A protein surface rich in carboxylates is awkward to bind, because charged groups are comfortable in water and a partner has to compensate for any water it displaces. This site, on a MarR family protein from Actinomycetaceae, mixes such acids with arginines and small nonpolar patches. The binder is a 67-residue miniprotein with two helices. Plausible as they may look, all the structures and binding effects here are computed predictions, not measurements.

Target sequence: MITQSNETLLDESESELWHAWSSVTRAVQSTLGSEISKSAPLALIEFEMLDELANGEQPMRSGELGALVSLTRSGTSRAISRLAAKGFITKEGSSTDRRSVLVCITPEGRQAYEAANGVFASAVRNGLLGAVEGDDRDTLLRILNVISDTLL

Starting binder: SDDEAERRRQIRKLVKLAKRLGRARRHLRQELKANGGDDDDIKRKIAKLSAMISKVRKELHEVLDEE

In silico complex, binder last:
């Protein structure tokens, strides 16, 4: 079905969907960040970076780490600097690419990650997904994959 | 540009694949630990996933360097 819409304005249905999406995603990130900060000195993005390092191959290039957590190059550099300042990662220059930093998680970083991970998992399971039935979870995942695959 | 948009989509696909393979390997590592670390079939599956992850990460690195 094709509906007429103003080229410069979202219609009522489009606007409602966008605002619901935007509101929910911001609220989820805020809630998860708040819960994690109670358990470890980590912002949500820092926890996500440590998750990639703790469960992936090391050393990891900064560009790859940034891509895995959907950050810009500058955002990645700032987050890495904050984690290094906390003693949670080590960083070294790459001998083959001077703009590339090699990153490894430290024992202190792993401890902080593990403290936050239990809280993160509980918040996602009970706080985000707890009211969403299994069939609806599957549908939501399918829809998110469609959007992800078609983004410009 | 169209080329830049396609590159971003390729990066997203590679990241998605790397994460899916990583989750699968994490589950197998947990299963292996629960079996006392003595299951050759699980070990072979973990090794295969690790090789696939390495290839995906190499491709991701190459696409990121093209920027």
């Amino acid at each position: 079905m094709i509906t007429q819409s103003n080229e410069t304005l979202l219609d009522e249905s489009e606007s409602e969907l966008w605002h619901a999406w935007s509101s929910v995603t911001r609220a989820v990130q805020s809630t998860l960040g708040s819960e994690i900060s109670k358990s470890a000195p980590l912002a949500l993005i820092e926890f996500e970076m440590l998750d990639e390092l703790a469960n992936g191959e090391q050393p990891m290039r900064s560009g790859e780490l940034g891509a895995l957590v959907s950050l810009t190059r500058s955002g990645t550099s700032r987050a890495i600097s904050r984690l290094a300042a906390k003693g949670f990662i080590t960083k070294e220059g790459s001998s083959t690419d001077r703009r590339s930093v090699l990153v490894c998680i430290t024992p202190e970083g792993r401890q902080a990650y593990e403290a936050a991970n239990g809280v993160f998992a509980s918040a996602v399971r009970n706080g985000l997904l707890g009211a969403v039935e299994g069939d609806d979870r599957d549908t939501l995942l399918r829809i998110l994959n469609v959007i992800s695959d078609t983004l410009l | 540009s169209d080329d830049e948009a396609e590159r971003r989509r390729q990066i997203r696909k590679l990241v998605k694949l790397a994460k899916r393979l990583g989750r699968a390997r994490r589950h197998l590592r947990q299963e292996l630990k629960a079996n006392g670390g003595d299951d050759d079939d699980i070990k072979r599956k973990i090794a295969k996933l690790s090789a696939m992850i390495s290839k995906v990460r190499k491709e991701l690195h190459e696409v990121l360097d093209e920027e």

Each trial modifies the current lead, and its changes carry forward only if the result ranks better.

Trial 1 makes the change E67Q at the binder's tip, where the glutamate grazes target R73. The ranking hardly moves. The glutamine finds no lasting partner, so little seems to depend on that contact.

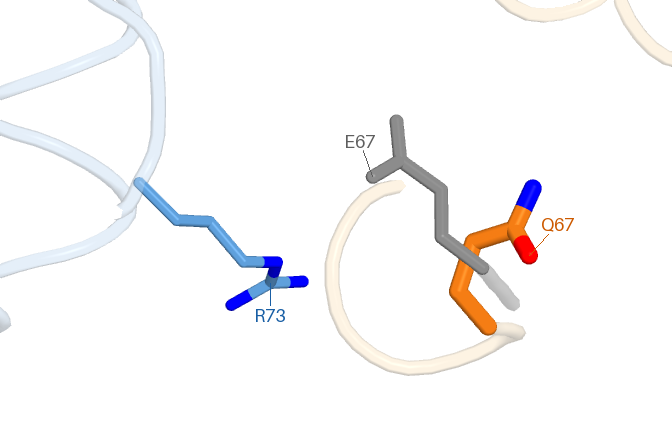
E67Q near target R73, with the old side chain in gray, the new one in orange and target residues in blue. Throughout, dashed lines are the polar contacts of just the one model drawn; the text follows the consensus of the predictions, so the two can differ.

Trial 2, R26N, replaces an arginine that forms a salt bridge with target D51 and rests against target N55. It is predicted to impair binding. Asparagine only brushes N55, and probably lacks both the reach and the charge to engage D51.

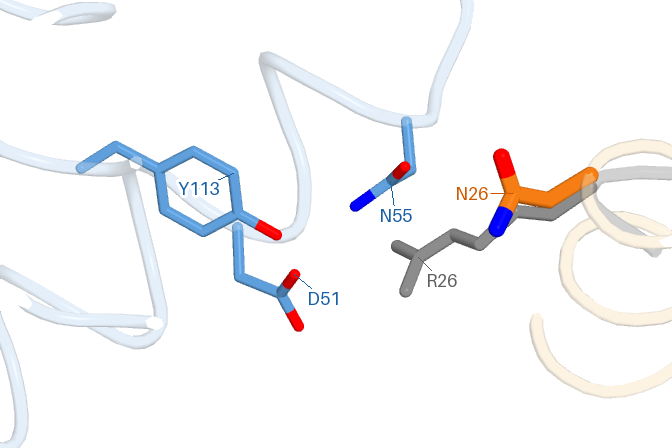
R26N with target D51, N55 and Y113.

In trial 3, R57A shortens a side chain that lies against target E57 and pairs with target E64. The change is predicted to be tolerated. Alanine scarcely reaches E64, but new contacts elsewhere, including binder I53 against target E57, may compensate.

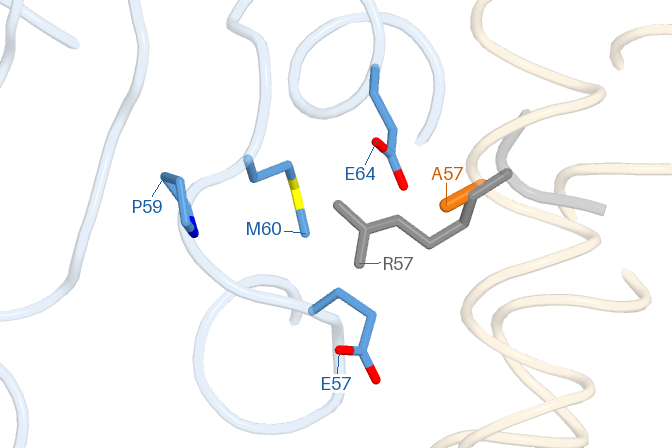
R57A with target E57, P59, M60 and E64.

Trial 4 tests R12W, where the arginine leans on target L151 and hydrogen-bonds to its backbone. The design ranks about level. Tryptophan still touches L151 and bonds to the backbone of target S148 instead, apparently an even trade.

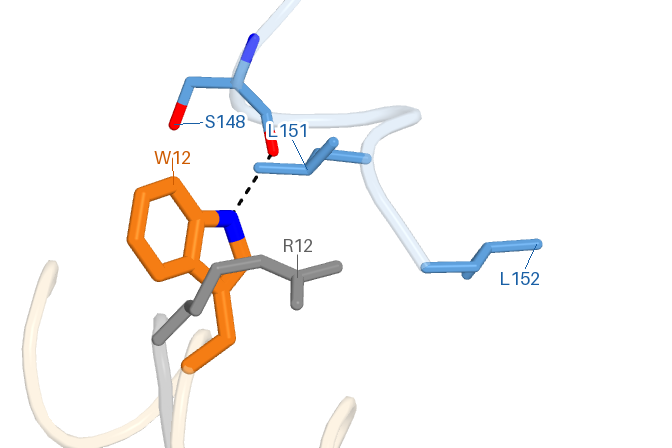
R12W with target S148, L151 and L152.

Trial 5 brings H61N to a histidine that sits against target R61. This ranks better and becomes the current lead. Asparagine hydrogen-bonds to target E64, while binder D65 gains a salt bridge with target R61. A small, neutral amide may fit well between these opposite target charges.

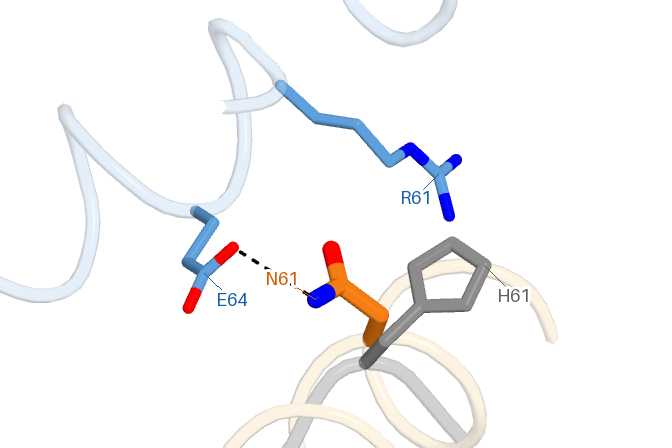
H61N with target R61 and E64.

Trial 6 combines R7I and R20P. Binder R7 lies near the like charge of target R73, and R20 has no regular partner. The ranking is essentially unchanged. Neither new residue engages the target, and any relief from repulsion might be offset by proline straining the helix.

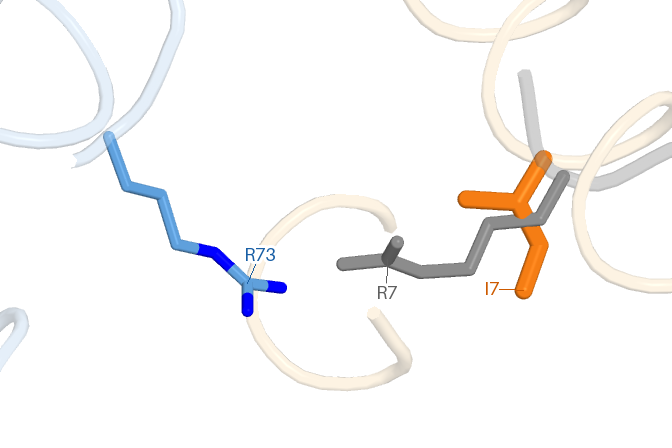
R7I with target R73.

Trial 7 makes R9E, R26E and L64A. Binder R9 has no stable contact, R26 meets target D51 and N55, and L64 rests on target E64 and A67. The result ranks far worse. No reliable bound arrangement emerges, so there are no contacts to read. Adding acids near an acidic surface and trimming a nonpolar contact could both contribute.

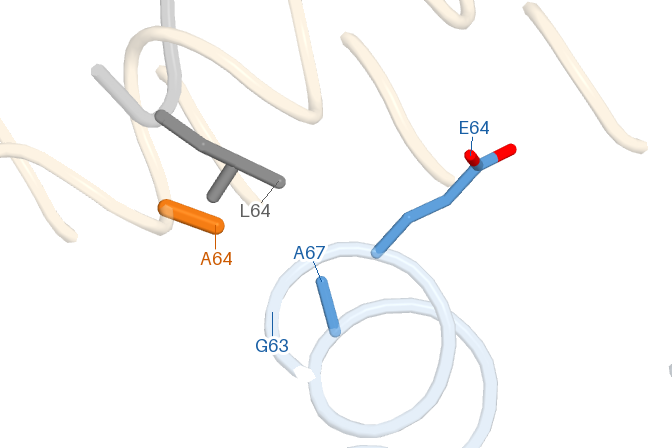
L64A with target G63, E64 and A67.

Trial 8 introduces R12F, R25Y and N61Y. On the target, R12 bonds to the L152 backbone, R25 to E57 and the N55 backbone, and N61 to E64. The set is predicted to be severely damaging. Those bonds vanish, as F12 settles against target S148, Y25 skims target N55, and Y61 turns to target R61 and D97. The rings seem poor substitutes for the polar links, though their separate effects are unknown.

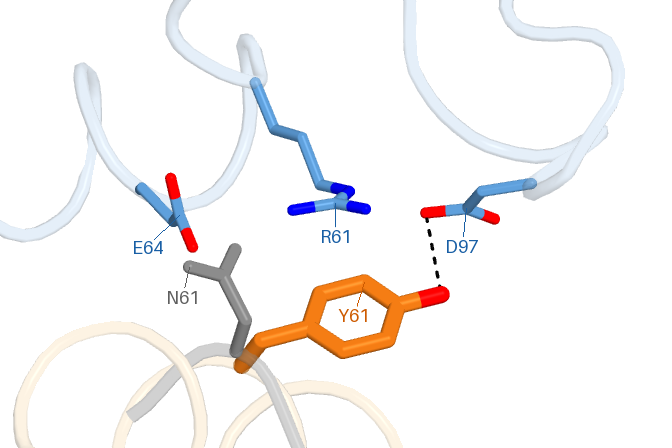
N61Y with target R61, E64 and D97.

Trial 9 pairs R7I, again removing the charge near target R73, with R23Y, at a position with no settled contact. Together they are predicted to improve binding, and both join the current lead. Neither new side chain holds on to the target. Reduced repulsion may help, but the contacts do not establish the cause.

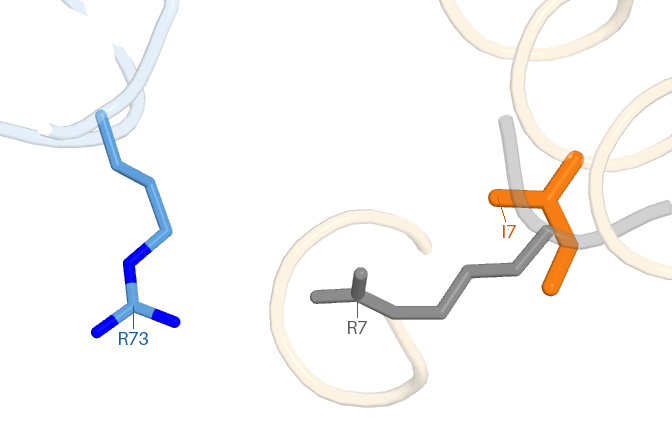
R7I beside target R73.

Trial 10 tries V15I, R26M and L64I. Binder V15 touches target A67 and L68, R26 meets target D51, N55 and Y113, and L64 covers target E64 and A67. This design ranks worse. I15 keeps its partners, but methionine retains only N55, and I64 makes only glancing contact. Lost polar bonds and looser packing are both plausible causes.

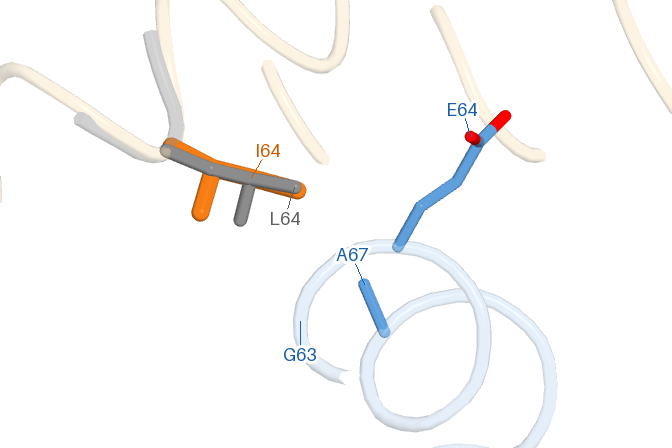
L64I with target G63, E64 and A67.

Trial 11 combines A5W, K19T and N61E. Binder A5 touches target L152, K19 bonds to target E52 and the L68 backbone, and N61 bonds to target R61 and E64. Predicted binding is greatly impaired. Tryptophan merely grazes target L151, threonine loses the lysine's contacts, and E61 puts an acid beside target E64. The missing salt bridge and new repulsion may both matter.

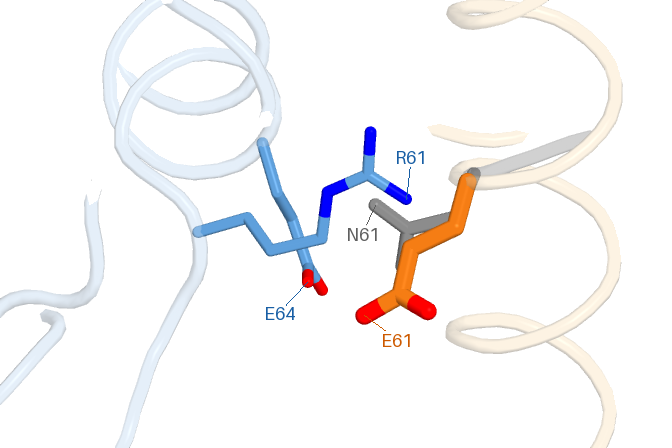
N61E with target R61 and E64.

In trial 12, R12K alters the arginine bonded to the backbone of target S148 and L151, while H27G replaces a histidine with no lasting contact. The pair is predicted to be tolerated, without a gain. Lysine shifts to target L152, again suggesting that this position is adaptable.

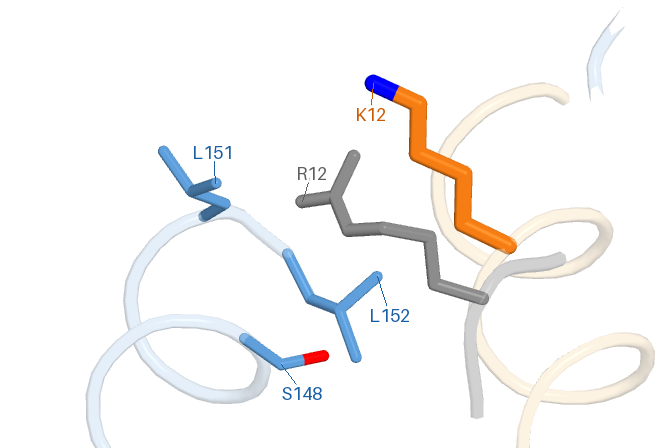
R12K with target S148, L151 and L152.

Trial 13 makes R57H and L64Q, where the arginine contacts target E57 and E64, and the leucine target E64 and A67. It ranks worse. Histidine hydrogen-bonds to target E64, and glutamine to the backbone of target G63 and E64. Since losing the arginine's salt bridge is tolerated in trial 3, the lost leucine packing is the likelier cause, though it is not tested alone.

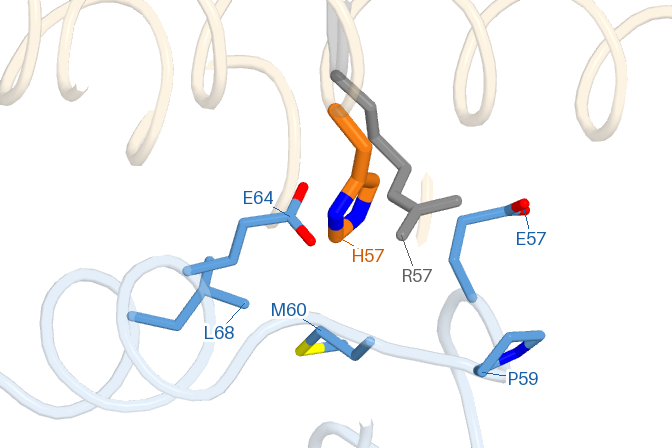
R57H with target E57, P59, M60, E64 and L68.

Trial 14 tests A5V and D65A. Binder A5 touches target L152, and D65 pairs with target R61 while lying near target D97. The ranking holds steady. Valine keeps its neighbor, and removing the aspartate sacrifices an attraction along with a repulsion, which may cancel.

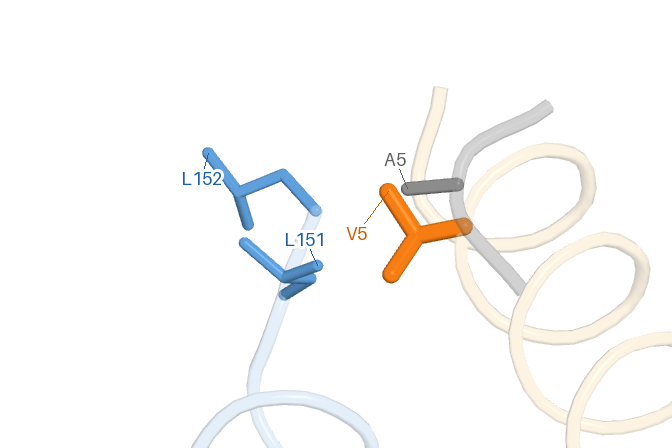
A5V with target L151 and L152.

Trial 15 applies R26L and N61T to the arginine bonded to target D51 and Y113 and the asparagine bonded to target R61 and E64. The combination is predicted to be highly damaging. Leucine lies against target N55 and threonine against target R61, but those bonds are gone. Simple contact apparently cannot replace them.

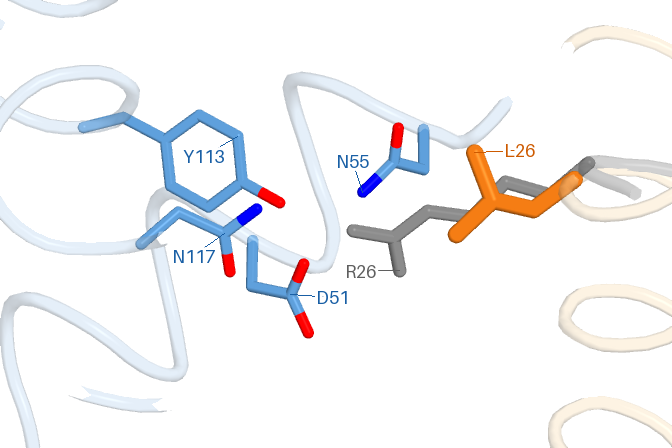
R26L with target D51, N55, Y113 and N117.

Trial 16, L60F, enlarges a residue that just reaches target E64. The design ranks worse. Phenylalanine presses against target E64, A67 and L68, while binder N61 loses its packing against E64. The ring may crowd its neighbors, so more contact need not mean a better fit.

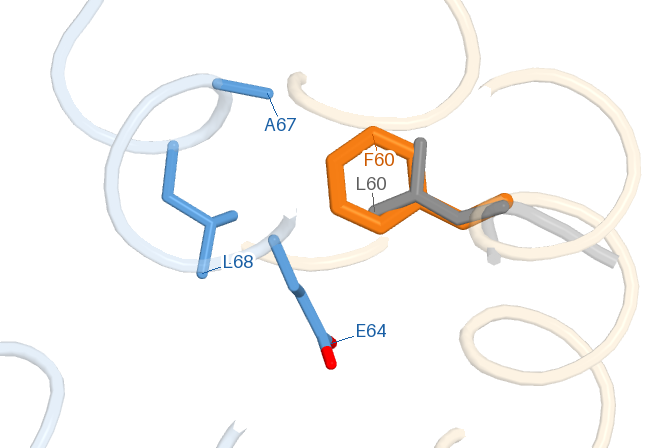
L60F with target E64, A67 and L68.

Trial 17 combines Q10R, R57K and E67Q. Of the old residues, only R57 steadily touches the target, resting on E57 and forming a salt bridge with E64. The set is predicted to be advantageous and becomes the current lead. Lysine pairs with both acids, R10 has no stable partner, and Q67 brushes target R73. The added salt bridge is an appealing explanation, but no trial isolates it.

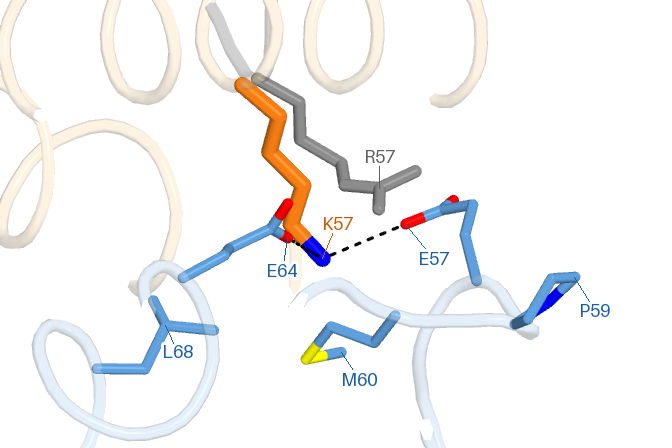
R57K with target E57, P59, M60, E64 and L68.

That design is the best overall. It carries R7I, Q10R, R23Y, R57K, H61N and E67Q, ranks far better than the start, and has a confidently predicted interface.

Final binder: SDDEAEIRRRIRKLVKLAKRLGYARRHLRQELKANGGDDDDIKRKIAKLSAMISKVKKELNEVLDEQ

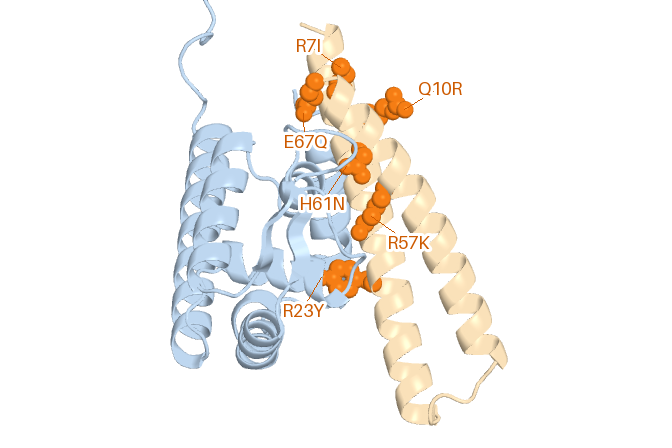
The final complex, with the target in pale blue, the binder in pale orange and side chains that differ from the start as orange spheres.

The predictions favor a binder that meets this target's acids with long, positive side chains. On the first helix, K16, K19, R25 and R26 reach target D149, E52, E57 and D51, respectively. The case is clearest for R26, since every design that replaces it ranks worse. On the second helix, the favored arrangement has K57 between target E57 and E64, although alanine is tolerated there, and a small, neutral N61 hydrogen-bonding to target E64.

Nonpolar side chains complete the modelled interface, with binder V15 against target A67 and L68, and binder L64 against A67. Binder position 12 meets the end of the target chain and accepts arginine, lysine or tryptophan. The predictions argue against extra bulk at binder position 60. Less directly, because the changes come in groups, they also discourage acids at positions 26 and 61, replacing L64, and trading the polar bonds of K19, R25 or N61 for side chains that cannot make them.